User: The target is a carboxypeptidase regulatory-like domain-containing protein from Planctomycetaceae, and the binder is a 90-residue minibinder.
Target sequence: MIHTLRCTILLTVTSLLAGCGSGDSVQLYQYSGTVTFEGQPVVYGQVEFLPDVEKGNDGPRGVAEIIDGKYDTSANGGRGFIGGAAILKITALKQRPPEVADETQEVPPVESICVAFPMEMSLEEKSTTIDLKIPVEADGYNGFKAQASSSRDP
Starting binder: QFYYLLININGRVVRFEVIYENSTKNDEPYFRKPYSPYLLKEKKTGKYYALAEDSKGAVLYKISKDDFQEIIRKAKNAKEAFELLKKILQ
The structures are modelled, and effects on binding were judged in silico by how a model rates the interface; nothing here was measured. The first variant makes two substitutions in the binder, Y3W in a loop and V59D in strand 5. What happens?

Reply: The modelled interface improves, so both substitutions are carried forward. The starting design has no dependable predicted pose, which leaves no earlier contacts to compare. In the variant, the binder's W3 lies against V63 and R79 of the target, and its D59 hydrogen-bonds to the target's Q147. A likely reason is that tryptophan's broad aromatic face covers more of the target, while aspartate suits a polar partner. The two changes came together, so neither can claim the gain.

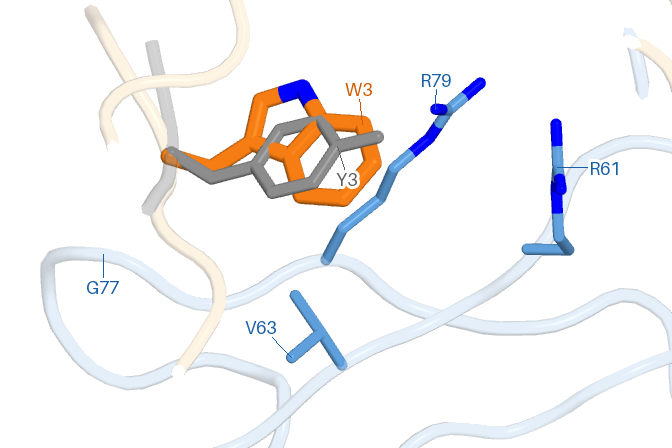
Close-up of Y3W, with the old side chain in gray, the new one in orange, and target residues R61, V63, G77 and R79 in blue. These views use one predicted model apiece and draw its polar contacts as dashes; some don't hold up in repeat predictions, and the text doesn't count them.

User: On that new running best, the next variant combines F2D, in the loop at the start of the binder, with I7M in strand 1. Does it help?

Reply: Yes, it comes out ahead in the prediction and becomes the running best. The direct contacts hardly change: residue 2 only grazes the target's G77 before and after, and M7 keeps I7's place against the target's F144. Methionine is also greasy, which probably explains why that contact survives. The larger differences are nearby. The binder's N8 now reaches L93, S112 and the backbone of V110, while R12 loses a salt bridge with the target's E106. The contacts don't show which substitution matters.

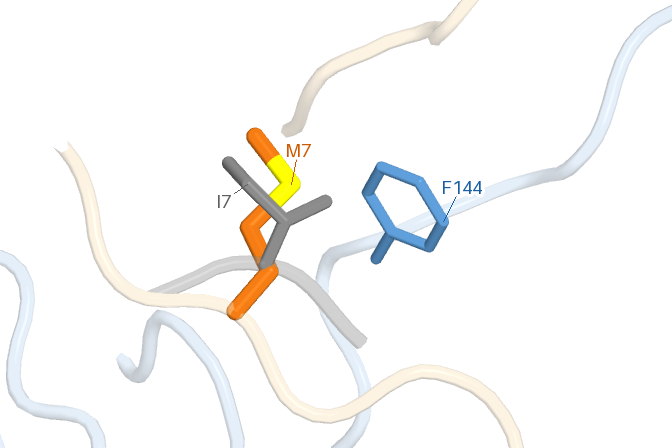
Close-up of I7M beside target residue F144.

User: Next come E53K in strand 4 and A58L in strand 5. How does that pair fare?

Reply: It is predicted to destabilize the complex badly, and the running best stays as it was. There, the binder's E53 forms salt bridges with the target's R61 and K89, although the target's E48, also negative, is close by. A58 pairs backbone to backbone with the target's G143 and K145. The variant has no reliable modelled pose, so its own contacts can't be read. One plausible reason is charge: lysine at 53 would face two positive residues. The part played by A58L can't be separated out.

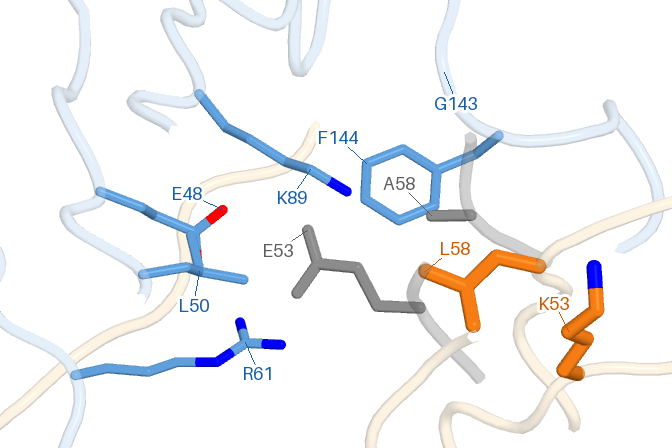
Close-up of E53K and A58L, with target residues E48, L50, R61, K89, G143 and F144.

User: What about L5F with I9V, both in strand 1?

Reply: Predicted binding is reduced, and neither substitution is kept. L5 makes only slight contact with the target's Q46 and E48, and F5 settles more fully against E48. I9 rests on the target's F144, but the shorter V9 has no steady contact. N8 also loses its hydrogen bonds to S112 and the backbone of V110. The lost contact with F144 may outweigh what phenylalanine gains beside a charged residue, though the pair leaves that open.

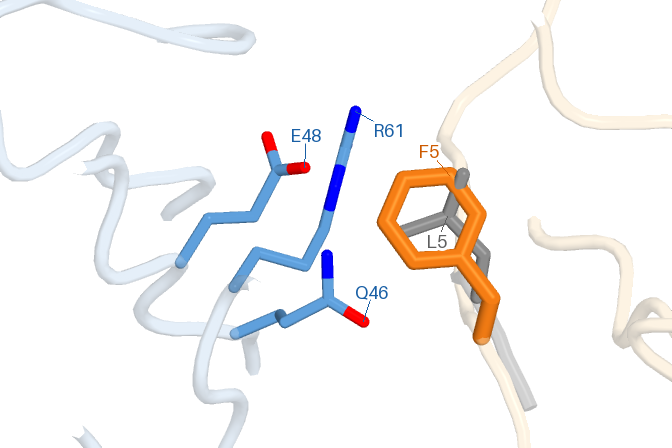
Close-up of L5F, with target residues Q46, E48 and R61.

User: The next variant has Y4F, in the loop before strand 1, and V13A in strand 2. Better or worse?

Reply: Worse: the modelled interface deteriorates, and the running best stands. Y4 hydrogen-bonds to the target's E65. F4 has no hydroxyl and can't do that, but it lies against E65 and its backbone hydrogen-bonds to Q46. V13 touches the target's L93, P97 and V110, whereas A13 reaches only P97. The smaller side chain at 13 is a reasonable suspect, but the whole pose also shifts, so the cause remains uncertain.

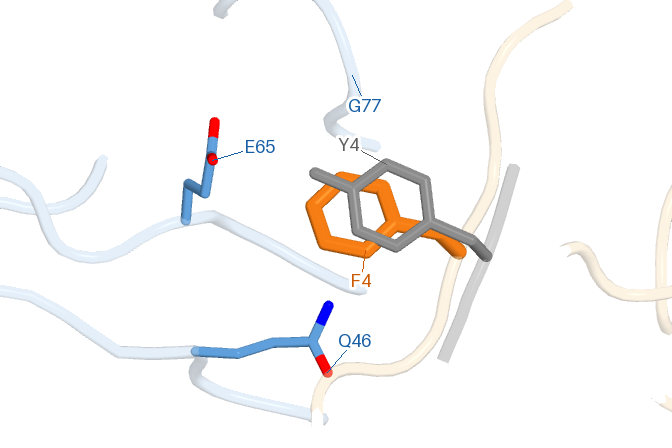
Close-up of Y4F, with target residues Q46, E65 and G77.

User: Now three at once: E21M in strand 2, E53L in strand 4 and L60Y in strand 5. What is the result?

Reply: The variant falls far behind in the prediction and is dropped. In the running best, the binder's E21 forms salt bridges with the target's R61 and R79, and E53 does so with R61 and K89. L60 covers F144 and pairs through its backbone with K145. No dependable pose is predicted for the variant. Methionine and leucine carry no charge, so losing both glutamates is a likely part of the problem, but L60Y can't be cleared.

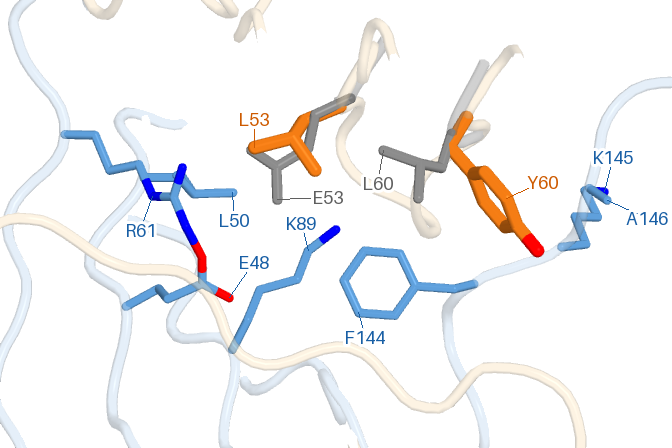
Close-up of E53L and L60Y, with target residues E48, L50, R61, K89, F144, K145 and A146.

User: Two loop positions are next, G11I and S23Y. Does the interface accept them?

Reply: It doesn't appear to; the pair is predicted to diminish binding severely, and the running best is unchanged. G11 pairs backbone to backbone with the target's V110, and S23 sits against P60. The variant gives no trustworthy pose from which to read new contacts. Both replacements are much bulkier than the originals, so crowding is a fair guess, but nothing shows which one does the harm.

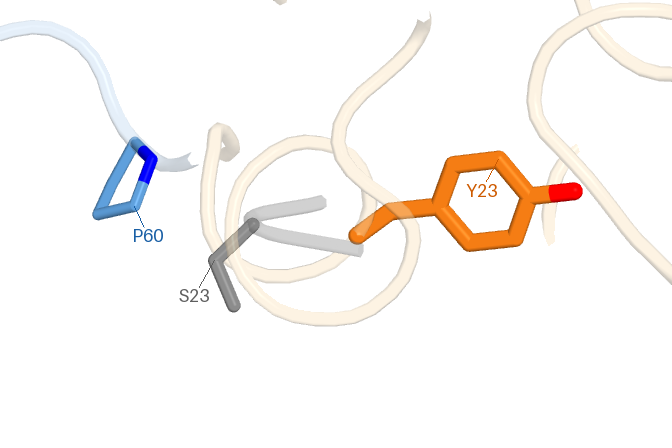
Close-up of S23Y near target residue P60, with the variant laid onto the earlier design's pose.

User: How about Y4H, back in the first loop, with L85Q in helix 2?

Reply: Predicted binding is essentially unchanged, so the running best stays. H4 keeps the hydrogen bond to the target's E65, as a polar ring plausibly can. Q85 loses the contact L85 has with P154. Elsewhere, the binder's S55 gains contact with I87 while L6 loses G45. These small exchanges may cancel out, but the contacts can't prove it.

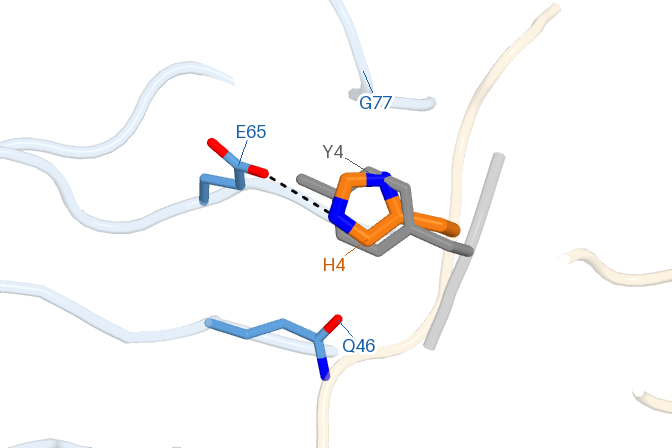
Close-up of Y4H, with target residues Q46, E65 and G77.

User: Then a single substitution, K62Q in strand 5. What does it do?

Reply: It is predicted to boost binding, and Q62 joins the running best. Since it stands alone, the gain belongs to this substitution. The contacts explain little, however. K62 has no steady partner, and Q62 only brushes the target's S149. Away from the site, the binder's S36 gains a hydrogen bond to R61, a change too modest to settle the cause.

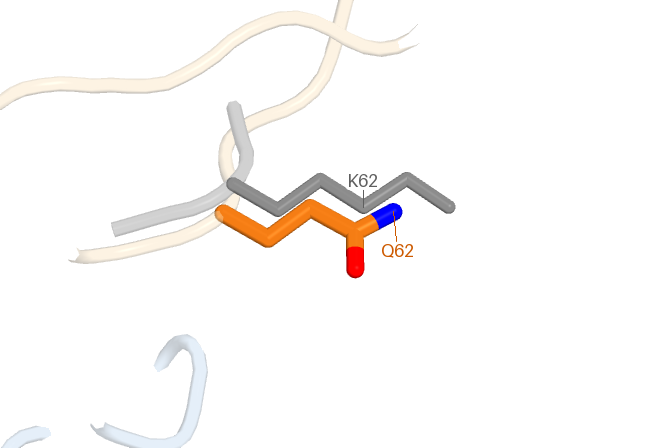
Close-up of K62Q, where no target residue lies close enough to be drawn.

User: Next are L6F in strand 1 and S36G in a loop. Where does that leave the design?

Reply: Behind the running best in the prediction, so neither is adopted. F6 keeps L6's contacts with the target's Y44, G45 and Q46, including the backbone hydrogen bond to Q46. S36 hydrogen-bonds to R61 through both backbone and side chain, and G36 has no steady contact. Having no side chain to offer may be part of the cost. Other losses, including V13's contact with L93, keep the blame shared.

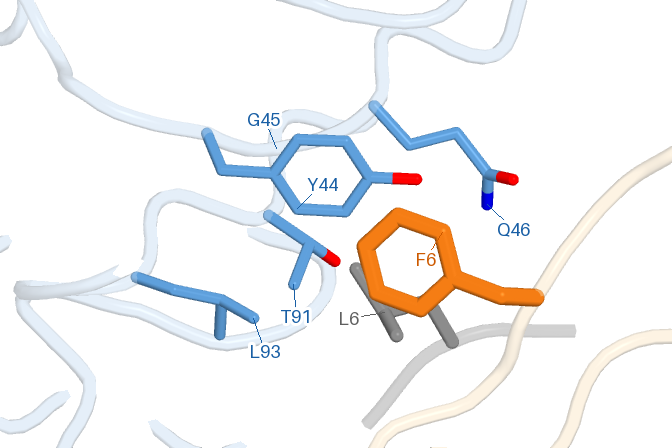
Close-up of L6F, with target residues Y44, G45, Q46, T91 and L93.

User: Position 6 again, this time L6Y, together with P34E in a loop. Any different?

Reply: This pair comes out far behind, and the running best holds. L6 fits against Y44, G45 and Q46 of the target, while P34 touches V53. With no reliable pose for the variant, there are no new contacts to compare. Each substitution puts a more polar group where a greasy one had been, which may suit these spots poorly. Which of them matters more is unknown.

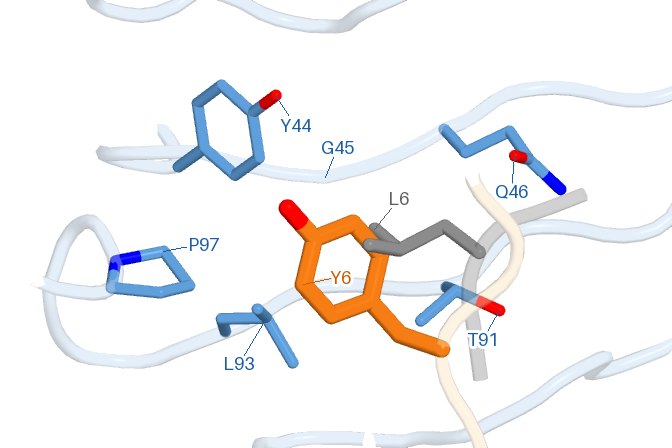
Close-up of L6Y, with target residues Y44, G45, Q46, T91, L93 and P97.

User: E53K returns, now beside L60F in strand 5. Does the new partner change the picture?

Reply: No, the complex is predicted to be strongly destabilized, and the running best remains. This time a pose can be read. K53 sits near the target's R61, like charge beside like charge, where E53 had bridged R61 and K89. F60 merely grazes Q147, losing L60's contact with F144 and its backbone pairing with K145 and Q147. The pose shifts as well. Charge repulsion at 53 probably contributes, but L60F could too.

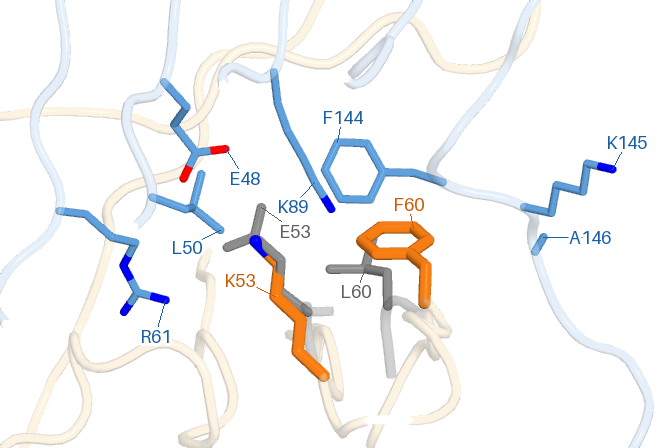
Close-up of E53K and L60F, with target residues E48, L50, R61, K89, F144, K145 and A146.

User: Another triple: L5F in strand 1, S55K in a loop and Y61Q in strand 5. How does it do?

Reply: The modelled interface deteriorates sharply, so all three are left out. Some contacts actually grow: F5 lies against the target's E48, and K55 forms salt bridges with E54 and E120, where S55 had touched the surface only lightly. Against that, Q61 keeps little of Y61's contact with Q147, and E21 loses its salt bridge with R61. Losing an aromatic ring at 61 may hurt, but the loss can't be assigned to one substitution. New salt bridges alone evidently don't secure a better prediction.

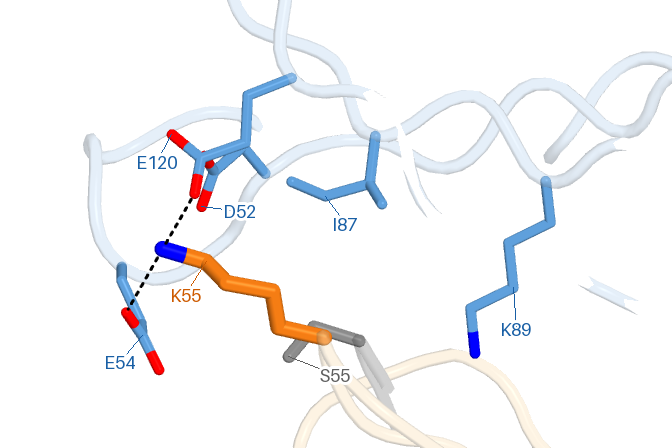
Close-up of S55K, with target residues D52, E54, I87, K89 and E120.

User: What if Y35V, in a loop, is paired with Y61H in strand 5?

Reply: Predicted binding drops heavily, and the running best stands. Y35 touches L50, P51, V53 and R61 of the target and hydrogen-bonds to the backbone of P51. V35 keeps none of this. H61, by contrast, still rests on Q147 and adds a hydrogen bond to it. Suspicion therefore falls on valine, which is smaller and lacks a hydroxyl, though Y61H isn't ruled out.

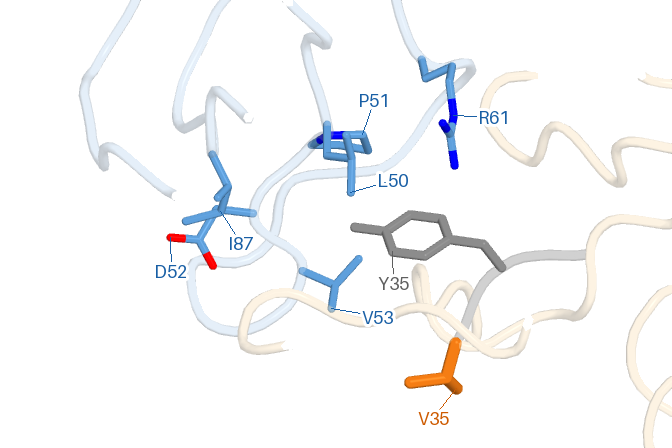
Close-up of Y35V, with target residues L50, P51, D52, V53, R61 and I87.

User: And Y35E with A58Q, in the same loop and in strand 5?

Reply: It is far behind in the prediction, with nothing carried forward. E35 loses every steady contact Y35 had, much as V35 did. Q58 makes light contact with several target residues, among them E48 and F144, but gives up A58's backbone pairing with G143 and K145. The pose moves too. A charged side chain is a poor stand-in for an aromatic one near L50, P51 and V53, which may explain part of the drop.

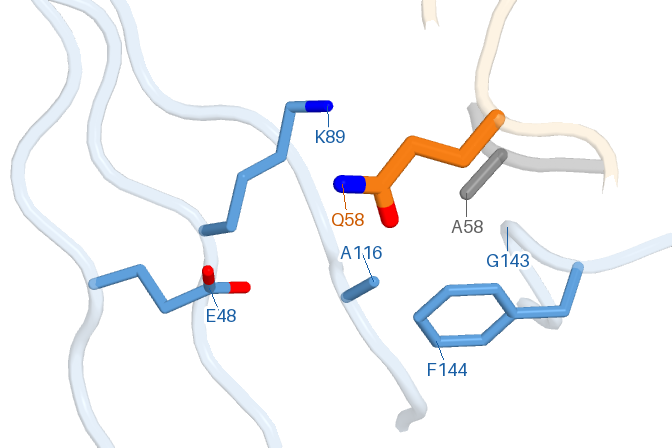
Close-up of A58Q, with target residues E48, K89, A116, G143 and F144.

User: Next, three substitutions: P29N and K56R, both in loops, and A58K in strand 5. What comes of them?

Reply: The variant is predicted to stabilize the complex, and it becomes the running best. K58 keeps the backbone pairing with the target's G143 and K145, adds a salt bridge with E48 and touches A116, despite having R61 close by. R56 keeps K56's backbone hydrogen bond to Y141, and residue 29 has no steady contact either way. Opposite charges at 58 and E48 offer the clearest reason, though the three arrived together. The gain comes even as E21 loses its salt bridge with R61 and R15 loses one with E65.

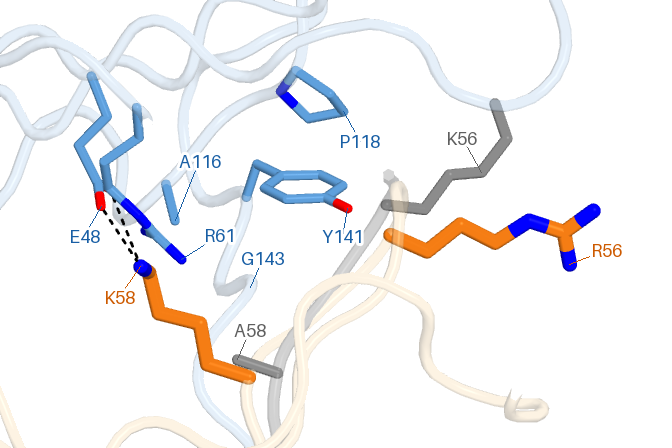
Close-up of K56R and A58K, with target residues E48, R61, A116, P118, Y141 and G143.

User: Position 58 changes again, K58S, along with F31S in a loop. Does serine serve as well?

Reply: Apparently not: the variant comes out behind, and K58 stays. S58 has no charge to pair with the target's E48. It keeps the backbone pairing with G143 but not with K145, and lies against F144. I9 also loses its contact with F144. Residue 31 has no steady contact before or after. The missing salt bridge is the likeliest cause, with some doubt left by F31S.

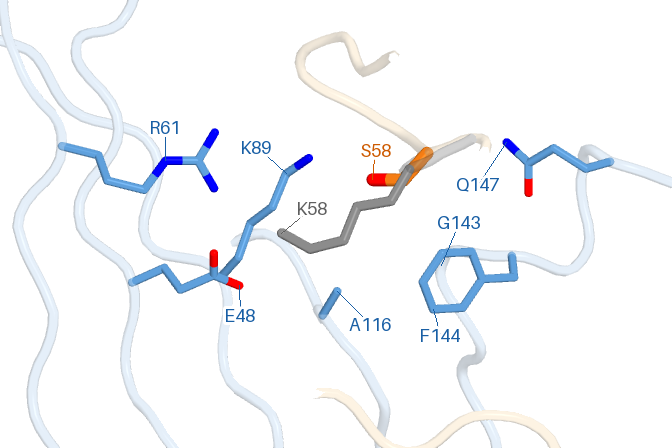
Close-up of K58S, with target residues E48, R61, K89, A116, G143, F144 and Q147.

User: Finally, Y4F by itself. What does it show?

Reply: Predicted binding is about the same, so the running best is retained. F4 gives up Y4's hydrogen bonds to the target's Y44 and E65, but keeps the backbone hydrogen bond to Q46 and the contact with E65, and also reaches G77. The aromatic ring seems to matter more here than the hydroxyl. This also makes V13A a stronger suspect in the earlier pair, although the surrounding design has since changed.

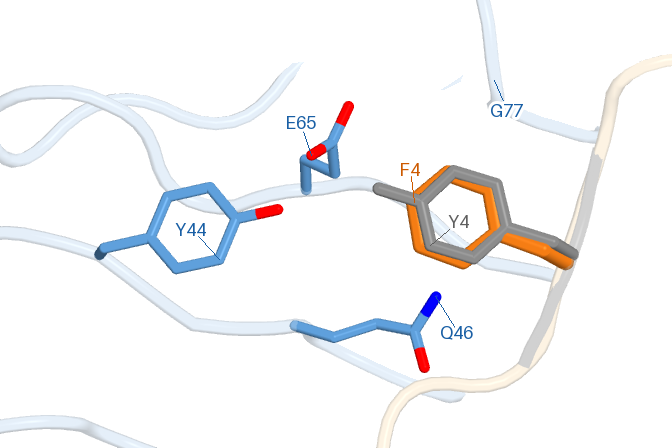
Close-up of Y4F, with target residues Y44, Q46, E65 and G77.

User: Which design finishes as the overall best?

Reply: The one that gained P29N, K56R and A58K. It also carries Y3W, V59D, F2D, I7M and K62Q, and its predicted binding is far better than the starting design's.
Final binder: QDWYLLMNINGRVVRFEVIYENSTKNDENYFRKPYSPYLLKEKKTGKYYALAEDSRGKDLYQISKDDFQEIIRKAKNAKEAFELLKKILQ

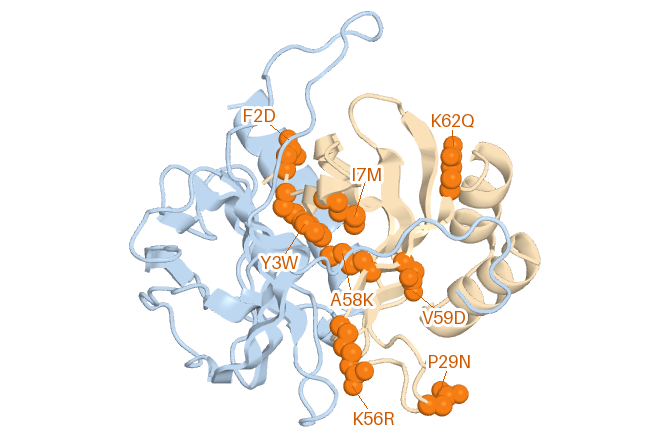
The whole final complex, with the target in pale blue, the binder in pale orange, and the side chains that differ from the start as orange spheres.

User: So what does this target want from a binder?

Reply: The predictions favor a mix of greasy contacts and well-placed charges.

Along the binder's first strands, W3 covers V63, G78 and R79, L6 sits on G45 and Q46, I9 meets F144, and V13 fills the space by L93, P97 and V110. These positions call for greasy or aromatic side chains of the right size; every variant that changed 6, 9 or 13 did worse, always with a partner. Position 4 is more forgiving, since phenylalanine alone makes little difference. G11, paired with V110, is best left small.

Charge needs matching. A glutamate at 53 answers R61 and K89, and all three variants replacing it fell far behind. Lysine at 58 answers E48, and leucine, glutamine and serine all appeared in losing variants. E21 still bridges R79 in the final design.

Tyrosine at 35 suits the patch of L50, P51 and V53, and both variants without it lost heavily. L60 on F144 and Y61 near A148, D153 and P154 also look worth keeping, though their substitutions were never tried alone.

What to avoid, then, is positive charge at 53, loss of the aromatic ring at 35, and bulk at tight backbone contacts. Because most substitutions came in groups, these are leads rather than rules, and whether the design really binds remains unknown.